The target is ribonuclease VapC from a bacterium of the candidate phyla, possibly a single domain of the full protein.

Target sequence: MACAGPMSRILVDSSIWIEFFRRPSAPVSLVLDGLLAHRLVCTTGVIKGEVVPGARTPKDFRRLKRLFDALPLAPERDGFWTHVTRFQYRLRRNGILDIGIPDLMVATVAIQNRKTLFSADEDFPRMAPFIPLRLFTP

Starting binder: DDLEAAQMVALVVFLKNYVPLFTEEEYKKTIKRLNELEKEIKEKGLAEEFSSVFEFFKKVEKEAKKIMASK

Predicted structure:
């Protein structure tokens, strides 16, 4: 087990991973490949749980599991669910009513671990004005 | 935010993969920005930590110069 350190600053969400596997030559996929090569990427449990089960065969499942198990982990930290509930409340009070718990868990992990989130999901830019979420824009 | 290394990697990736399509102006601006990112990383005392990113840039820049010269 390896906890995500300062060097693995980029938390990559499911939307980027899906694009990486579907279209490996897309610009975002090439960026992810570079970030992986230079050990700048971390992951977390929610993202593993969204991505690894998407494998089509047992062989692909073992390959994805090995990949994600080798990535530094950004863990849920003390007070995680308190932060999730407070962030959701803040978003709702500011008119953002449609953020699902998984996306909010990802944002909270990024915040707690001082990671910057790489995502193609439009929900995260909508959150960023109201919670201390940082977004990576390559 | 101190993401200069990640920004540098992304930009070197774009240089590596798309330099045949660059104009001279785009190439110069890209090289200038890459040099700025390298300087910023070094000024933060992180040169040794990110030496692999600097090596990546140097290798890609060498090849990119050949491609631009052949246009």
């Amino acid at each position: 087990m390896a906890c995500a350190g300062p060097m693995s600053r980029i938390l990559v969400d499911s939307s980027i991973w899906i694009e990486f596997f579907r279209r490996p030559s897309a610009p975002v996929s090439l960026v992810l490949d570079g970030l992986l090569a230079h050990r700048l990427v971390c992951t977390t449990g929610v993202i593993k749980g969204e991505v690894v089960p998407g494998a089509r065969t047992p062989k692909d499942f073992r390959r994805l599991k090995r990949l994600f198990d080798a990535l530094p982990l950004a863990p849920e930290r003390d007070g995680f669910w308190t932060h999730v509930t407070r962030f959701q409340y803040r978003l709702r009070r500011n008119g953002i009513l449609d953020i699902g718990i998984p996306d909010l868990m990802v944002a909270t992990v990024a915040i707690q671990n001082r990671k910057t989130l790489f995502s193609a999901d439009e929900d995260f830019p909508r959150m960023a004005p109201f919670i201390p979420l940082r977004l990576f824009t390559p | 935010d101190d993401l200069e290394a990640a920004q540098m990697v992304a930009l070197v990736v774009f240089l590596k993969n798309y330099v045949p399509l660059f104009t001279e102006e785009e190439y110069k601006k890209t090289i200038k920005r890459l040099n700025e990112l390298e300087k910023e990383i070094k000024e933060k005392g992180l040169a040794e930590e990110f030496s692999s990113v600097f090596e990546f840039f140097k290798k890609v820049e060498k090849e990119a110069k050949k491609i631009m010269a052949s246009k």

The site is a largely hydrophobic surface formed by the target's helical residues Pro27, Leu30, Val31, Gly34, Leu35 and His38, strand residues Ile10, Thr116 and Phe136, and loop residues including Met7, Arg9, Leu40 and Pro138. The binder lays its first helix across this surface, while its third helix meets target Met7 and His38. All structures and outcomes here are computed predictions, and none has been tested by experiment. Every change is made to the binder, in the best version so far, called the working design.

## Mutant 1: position 9

Changing valine 9 to alanine makes the design rank far worse. Val9, in the first helix, sits against target Gly34, Leu35, His38 and Leu40, and with alanine the model cannot place the binder reliably. A lone methyl group is probably too small to fill that space.

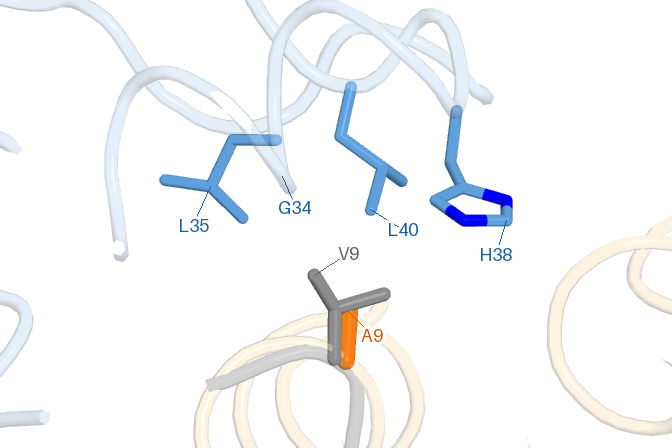
Valine 9 to alanine, overlaid on the earlier pose, with the old side chain gray, the new one orange, and target Gly34, Leu35, His38 and Leu40 blue. Here and below, any dashes link polar atoms that lie close in one sampled model; a bond that most other predictions lack is treated as absent in the text.

## Mutant 2: positions 4, 14 and 24

With glutamate 4 to alanine, phenylalanine 14 to leucine and glutamate 24 to lysine, the modelled interaction gets stronger. Leu14 rests on target Val31 as the phenylalanine did, while positions 4 and 24 make no steady contact before or after. Binder Asp1 loses its salt bridge to target Arg134. Leucine may fit the aliphatic surface more easily, but no single change can be credited. This becomes the working design.

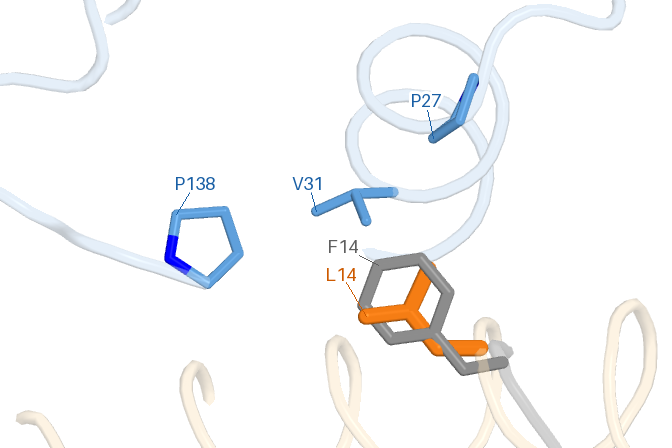
Phenylalanine 14 to leucine, beside target Pro27, Val31 and Pro138.

## Mutant 3: position 22

Phenylalanine 22 to tyrosine is superior by the score and is carried forward. The change adds a hydroxyl to a ring in the loop after the first helix. Neither ring holds a contact with the target, so the interface does not explain the gain.

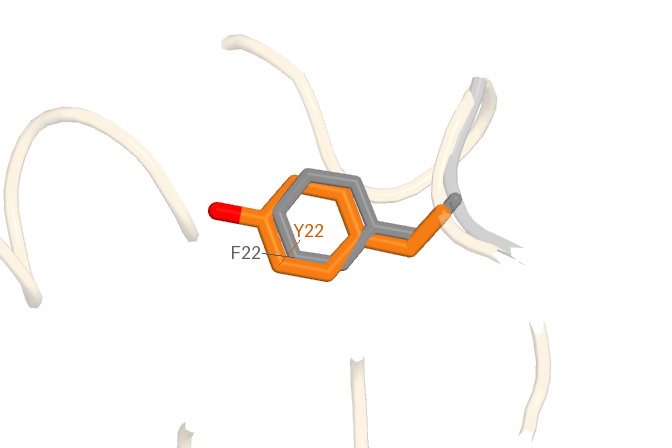
Phenylalanine 22 to tyrosine, with no target residue near enough to draw.

## Mutant 4: positions 3, 6 and 53

Leucine 3 to proline, alanine 6 to valine and valine 53 to threonine leave the design far less likely to bind, by the model. In the working design, Leu3 lies on target Thr116, Ala6 on target Ile10 and Phe136, and Val53 on target His38. The mutant has no dependable placement. Proline's rigid backbone, crowding at position 6 or added polarity at 53 could each contribute.

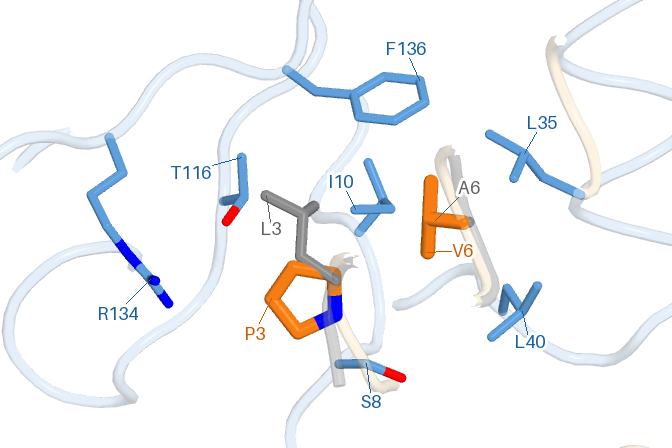
Alanine 6 to valine and leucine 3 to proline, overlaid on the earlier pose near target Ile10, Thr116 and Phe136.

## Mutant 5: positions 6, 10 and 56

The combination of alanine 6 to glutamate, alanine 10 to glutamate and phenylalanine 56 to tyrosine ranks far worse. The two alanines face target Ile10, Phe136, Val31 and Pro138, and binder Phe56 leans on target His38. After the changes, no convincing complex emerges. Burying carboxylates against nonpolar side chains is a likely cause, though the tyrosine is not tested separately.

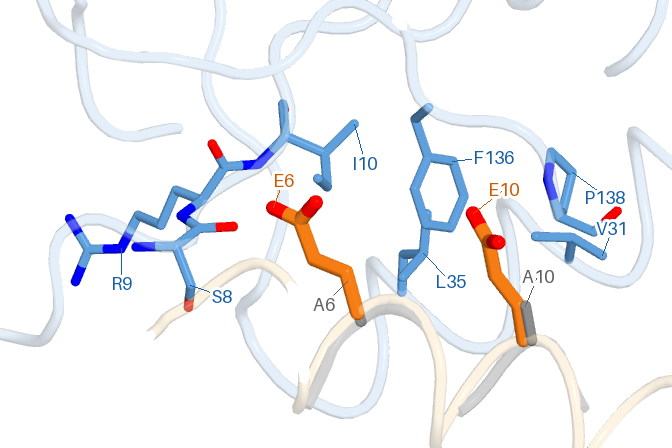
Alanines 6 and 10 to glutamate, overlaid on the earlier pose near target Ile10, Val31, Phe136 and Pro138.

## Mutant 6: positions 1 and 53

After aspartate 1 to glutamate and valine 53 to alanine, the modelled interaction gets weaker. Asp1 has no steady partner, and the longer Glu1 only grazes target Arg9 and Arg134. In the third helix, Ala53 scarcely reaches target His38, which valine packed against. That lost packing is a plausible cause.

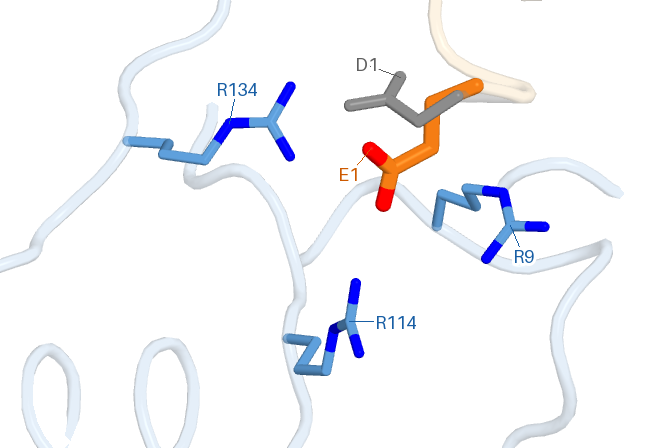
Aspartate 1 to glutamate, with target Arg9, Arg114 and Arg134.

## Mutant 7: positions 3 and 44

Leucine 3 to valine with lysine 44 to arginine ranks better. Where Leu3 meets only target Thr116, Val3 also reaches target Ile10. Position 44, in the second helix, has no lasting contact with either side chain. The compact, branched valine may seat more closely on the target's strands, although its effect is not isolated. Both changes join the working design.

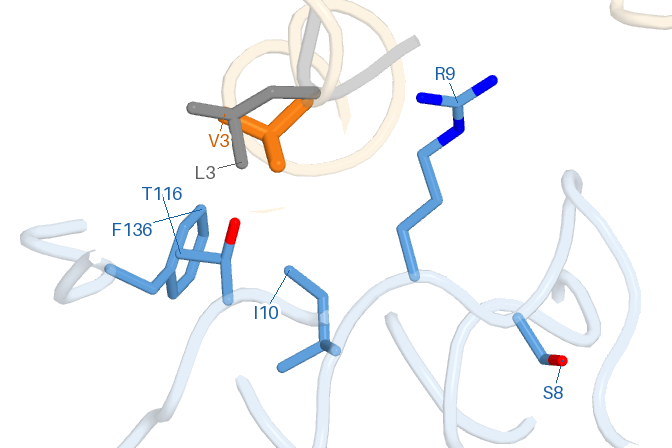
Leucine 3 to valine, among target Arg9, Ile10, Thr116 and Phe136.

## Mutant 8: positions 3 and 53

Pairing valine 3 to serine with valine 53 to asparagine is inferior by the score. Ser3 merely brushes target Ile10, Thr116 and Phe136, giving up valine's packing on the first two. Asn53 trades packing on target His38 for a hydrogen bond to it. The new bond apparently does not repay the loss of nonpolar contact.

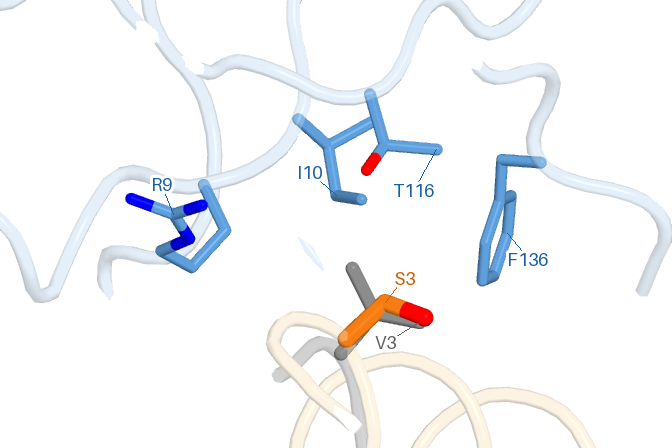
Valine 3 to serine, near target Ile10, Thr116 and Phe136.

## Mutant 9: position 5

Alanine 5 to methionine makes the modelled interaction much weaker. Both side chains only skim target Leu40 from the first helix, so the added bulk gains no packing. Elsewhere, binder Ser52 loses its hydrogen bond to target His38. Methionine may disturb how the third helix sits, but its own contacts do not explain so large a drop.

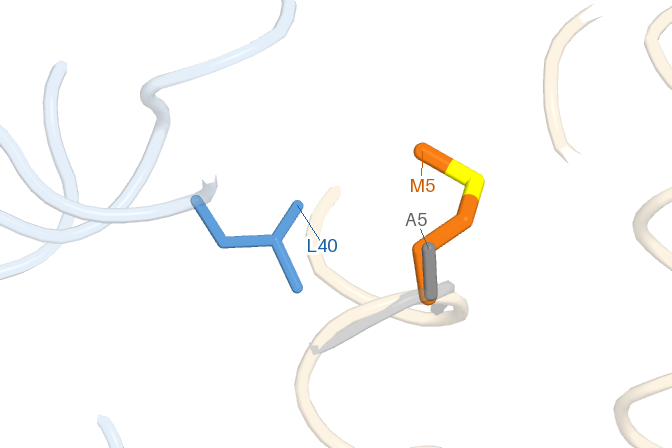
Alanine 5 to methionine, next to target Leu40.

## Mutant 10: position 24

Returning lysine 24 to glutamate ranks about the same, and the working design keeps lysine. Neither residue engages the target steadily from the second helix. Charge here seems to matter little, which suggests that the gain in mutant 2 owes more to position 4 or 14.

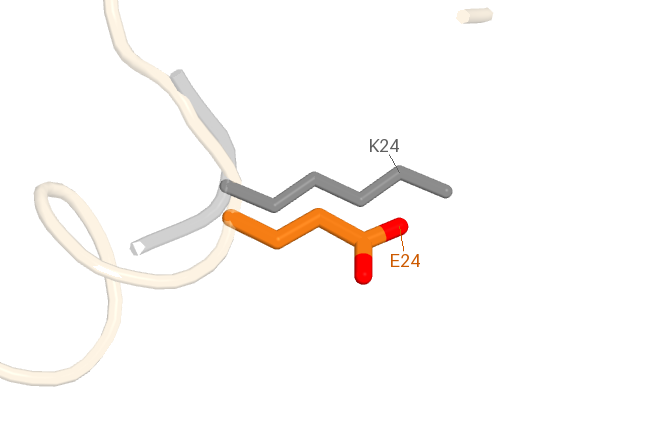
Lysine 24 to glutamate, with no target residue close enough to show.

## Mutant 11: positions 3, 22 and 24

With valine 3 to leucine, tyrosine 22 to phenylalanine and lysine 24 to glutamate, the design is less likely to bind, by the model. Leu3 keeps target Thr116 but loses Ile10, and positions 22 and 24 still lack steady contacts. Binder Val13 picks up target Val31, evidently without compensating. The result agrees with mutants 3 and 7, which it wholly or partly reverses.

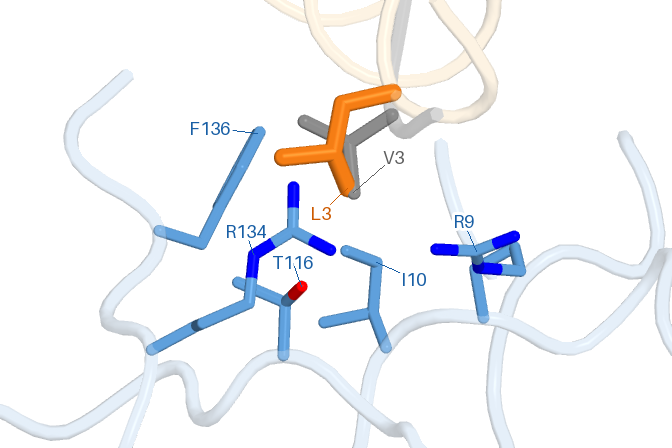
Valine 3 to leucine, with target Arg9, Ile10, Thr116 and Phe136.

## Mutant 12: positions 13 and 49

Valine 13 to phenylalanine plus glutamate 49 to arginine is far inferior by the score. Val13 normally touches target Leu30, and Glu49 lies against target Met7, but the mutant's position on the target is uncertain. The ring may be too large to sit against the target helix, or arginine may be repelled by target Arg9. The two effects cannot be separated.

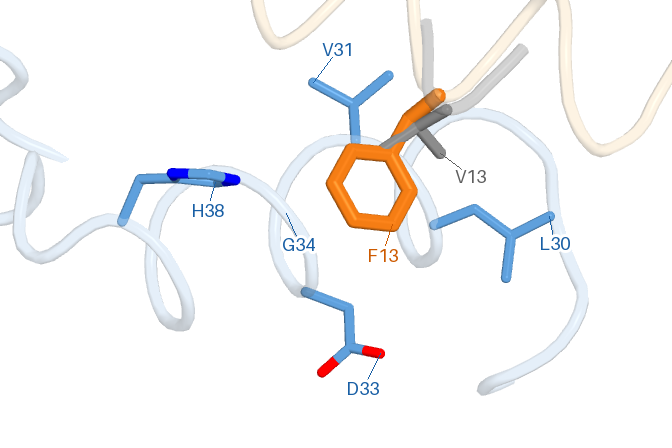
Valine 13 to phenylalanine, facing target Leu30, Val31 and Gly34.

## Mutant 13: phenylalanine at position 6

Alanine 6 to phenylalanine ranks far worse. The alanine's methyl tucks against target Ile10 and Phe136, and with the ring the model finds no trustworthy arrangement. Since phenylalanine is also nonpolar, size is the likely problem.

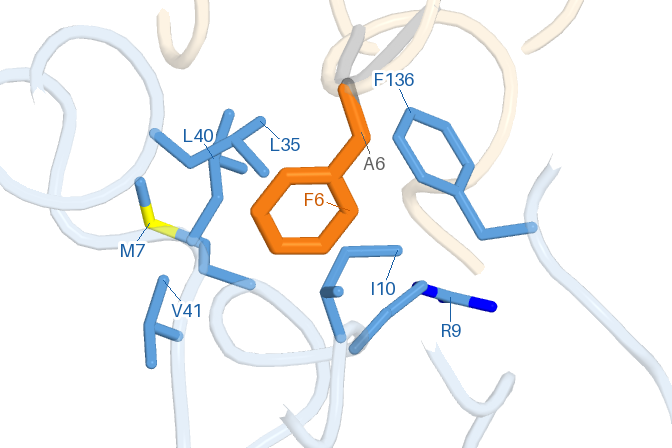
Alanine 6 to phenylalanine, overlaid on the earlier pose among target Ile10, Leu35, Leu40 and Phe136.

## Mutant 14: leucine at position 6

On changing alanine 6 to leucine, the modelled interaction gets much weaker. Leu6 keeps target Ile10 and Phe136 and adds Leu40 and Thr116. Target Arg9 also gains a salt bridge from binder Glu49 and packing from binder Phe50, while binder Val3 loses target Ile10. More contacts need not mean a better fit: leucine may wedge apart surfaces that alanine lets close.

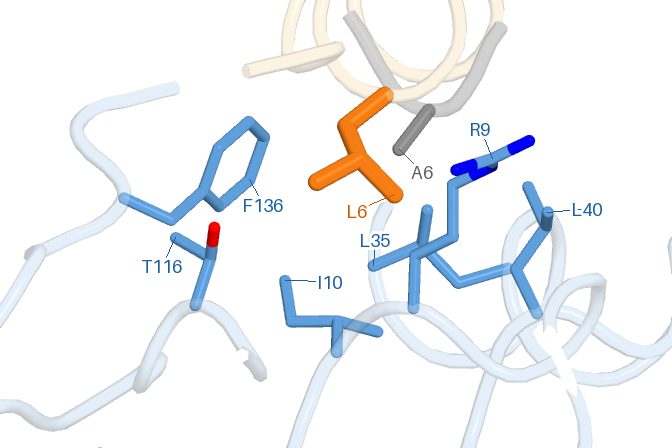
Alanine 6 to leucine, among target Ile10, Leu40, Thr116 and Phe136.

## Mutant 15: tyrosine at position 6

Alanine 6 to tyrosine is far less likely to bind, by the model. Alanine's fit on target Ile10 and Phe136 gives way to an unreliable placement. Tyrosine brings bulk and a hydroxyl to a nonpolar spot, and every replacement tried here is consistent with a tight limit on size.

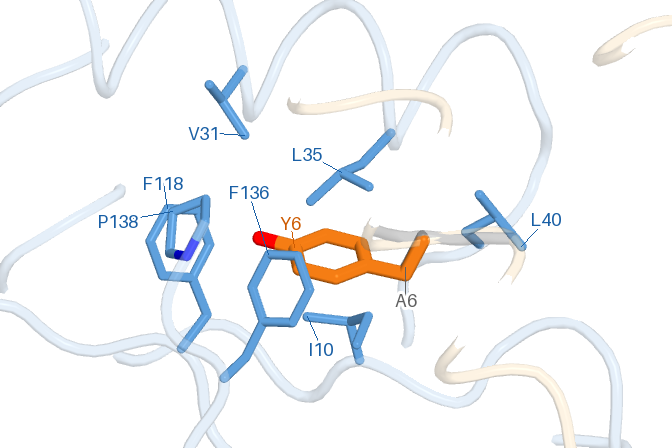
Alanine 6 to tyrosine, overlaid on the earlier pose near target Ile10, Leu35, Phe118 and Phe136.

## Mutant 16: positions 7, 18 and 52

Together, glutamine 7 to leucine, tyrosine 18 to glutamine and serine 52 to histidine rank far worse. Leu7 hardly meets target Phe136, on which Gln7 rested. Tyr18 covered target Pro27 and Leu30, whereas Gln18 just grazes Pro27. His52 presses on target His38 without serine's hydrogen bond. The binder also shifts, and its Ala10 leaves target Pro138. With losses so widespread, no one change can be blamed.

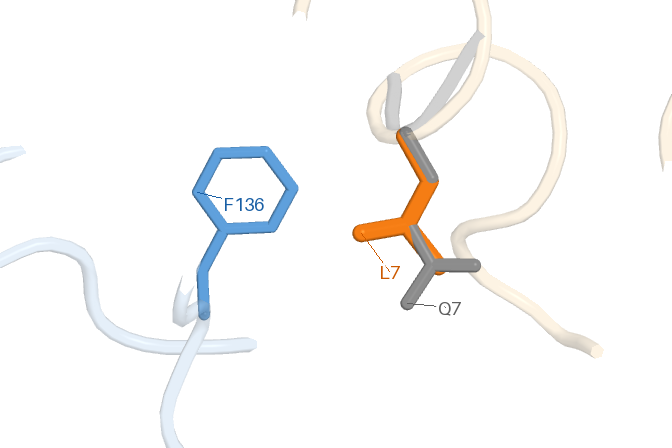
Glutamine 7 to leucine, beside target Phe136.

## What the predictions favor

The best design is mutant 7, which ranks far better than the start and has a confidently predicted interface. Its new residues are Val3, Ala4, Leu14, Tyr22, Lys24 and Arg44.

Final binder: DDVAAAQMVALVVLLKNYVPLYTKEEYKKTIKRLNELEKEIKERGLAEEFSSVFEFFKKVEKEAKKIMASK

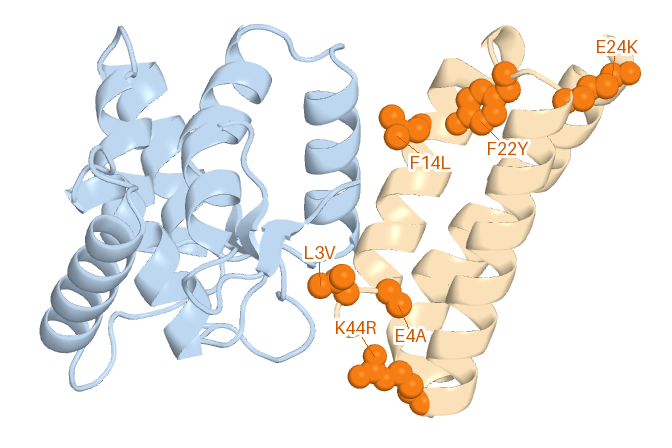
The final complex, with the target pale blue, the binder pale orange and side chains that differ from the start as orange spheres.

The predictions favor a first helix with a closely fitted nonpolar face. It needs a small Ala6 against target Ile10 and Phe136, and the fuller Val9 against target Gly34, Leu35, His38 and Leu40. These two have the clearest support from single changes. Binder Ala10, Val13, Leu14, Asn17 and Tyr18 extend the face over target Pro138, Val31, Leu30 and Pro27, and binder Gln7 covers target Phe136.

Near the binder's N terminus, the favored arrangement has a compact Val3 on target Ile10 and Thr116, with Asp2 forming a salt bridge and backbone hydrogen bond to target Arg9. The third helix surrounds target His38 with a hydrogen bond from Ser52 and nonpolar packing from Val53 and Phe56, while its Glu49 and Phe50 meet target Met7. Binder Tyr22 is preferred to phenylalanine for reasons the contacts do not show.

The predictions argue against enlarging binder Ala6, placing methionine at position 5 or shrinking Val9. On the less direct evidence of combined changes, they also discourage charge on the nonpolar face, an aromatic ring at 13, and smaller or polar replacements for the valines at 3 and 53.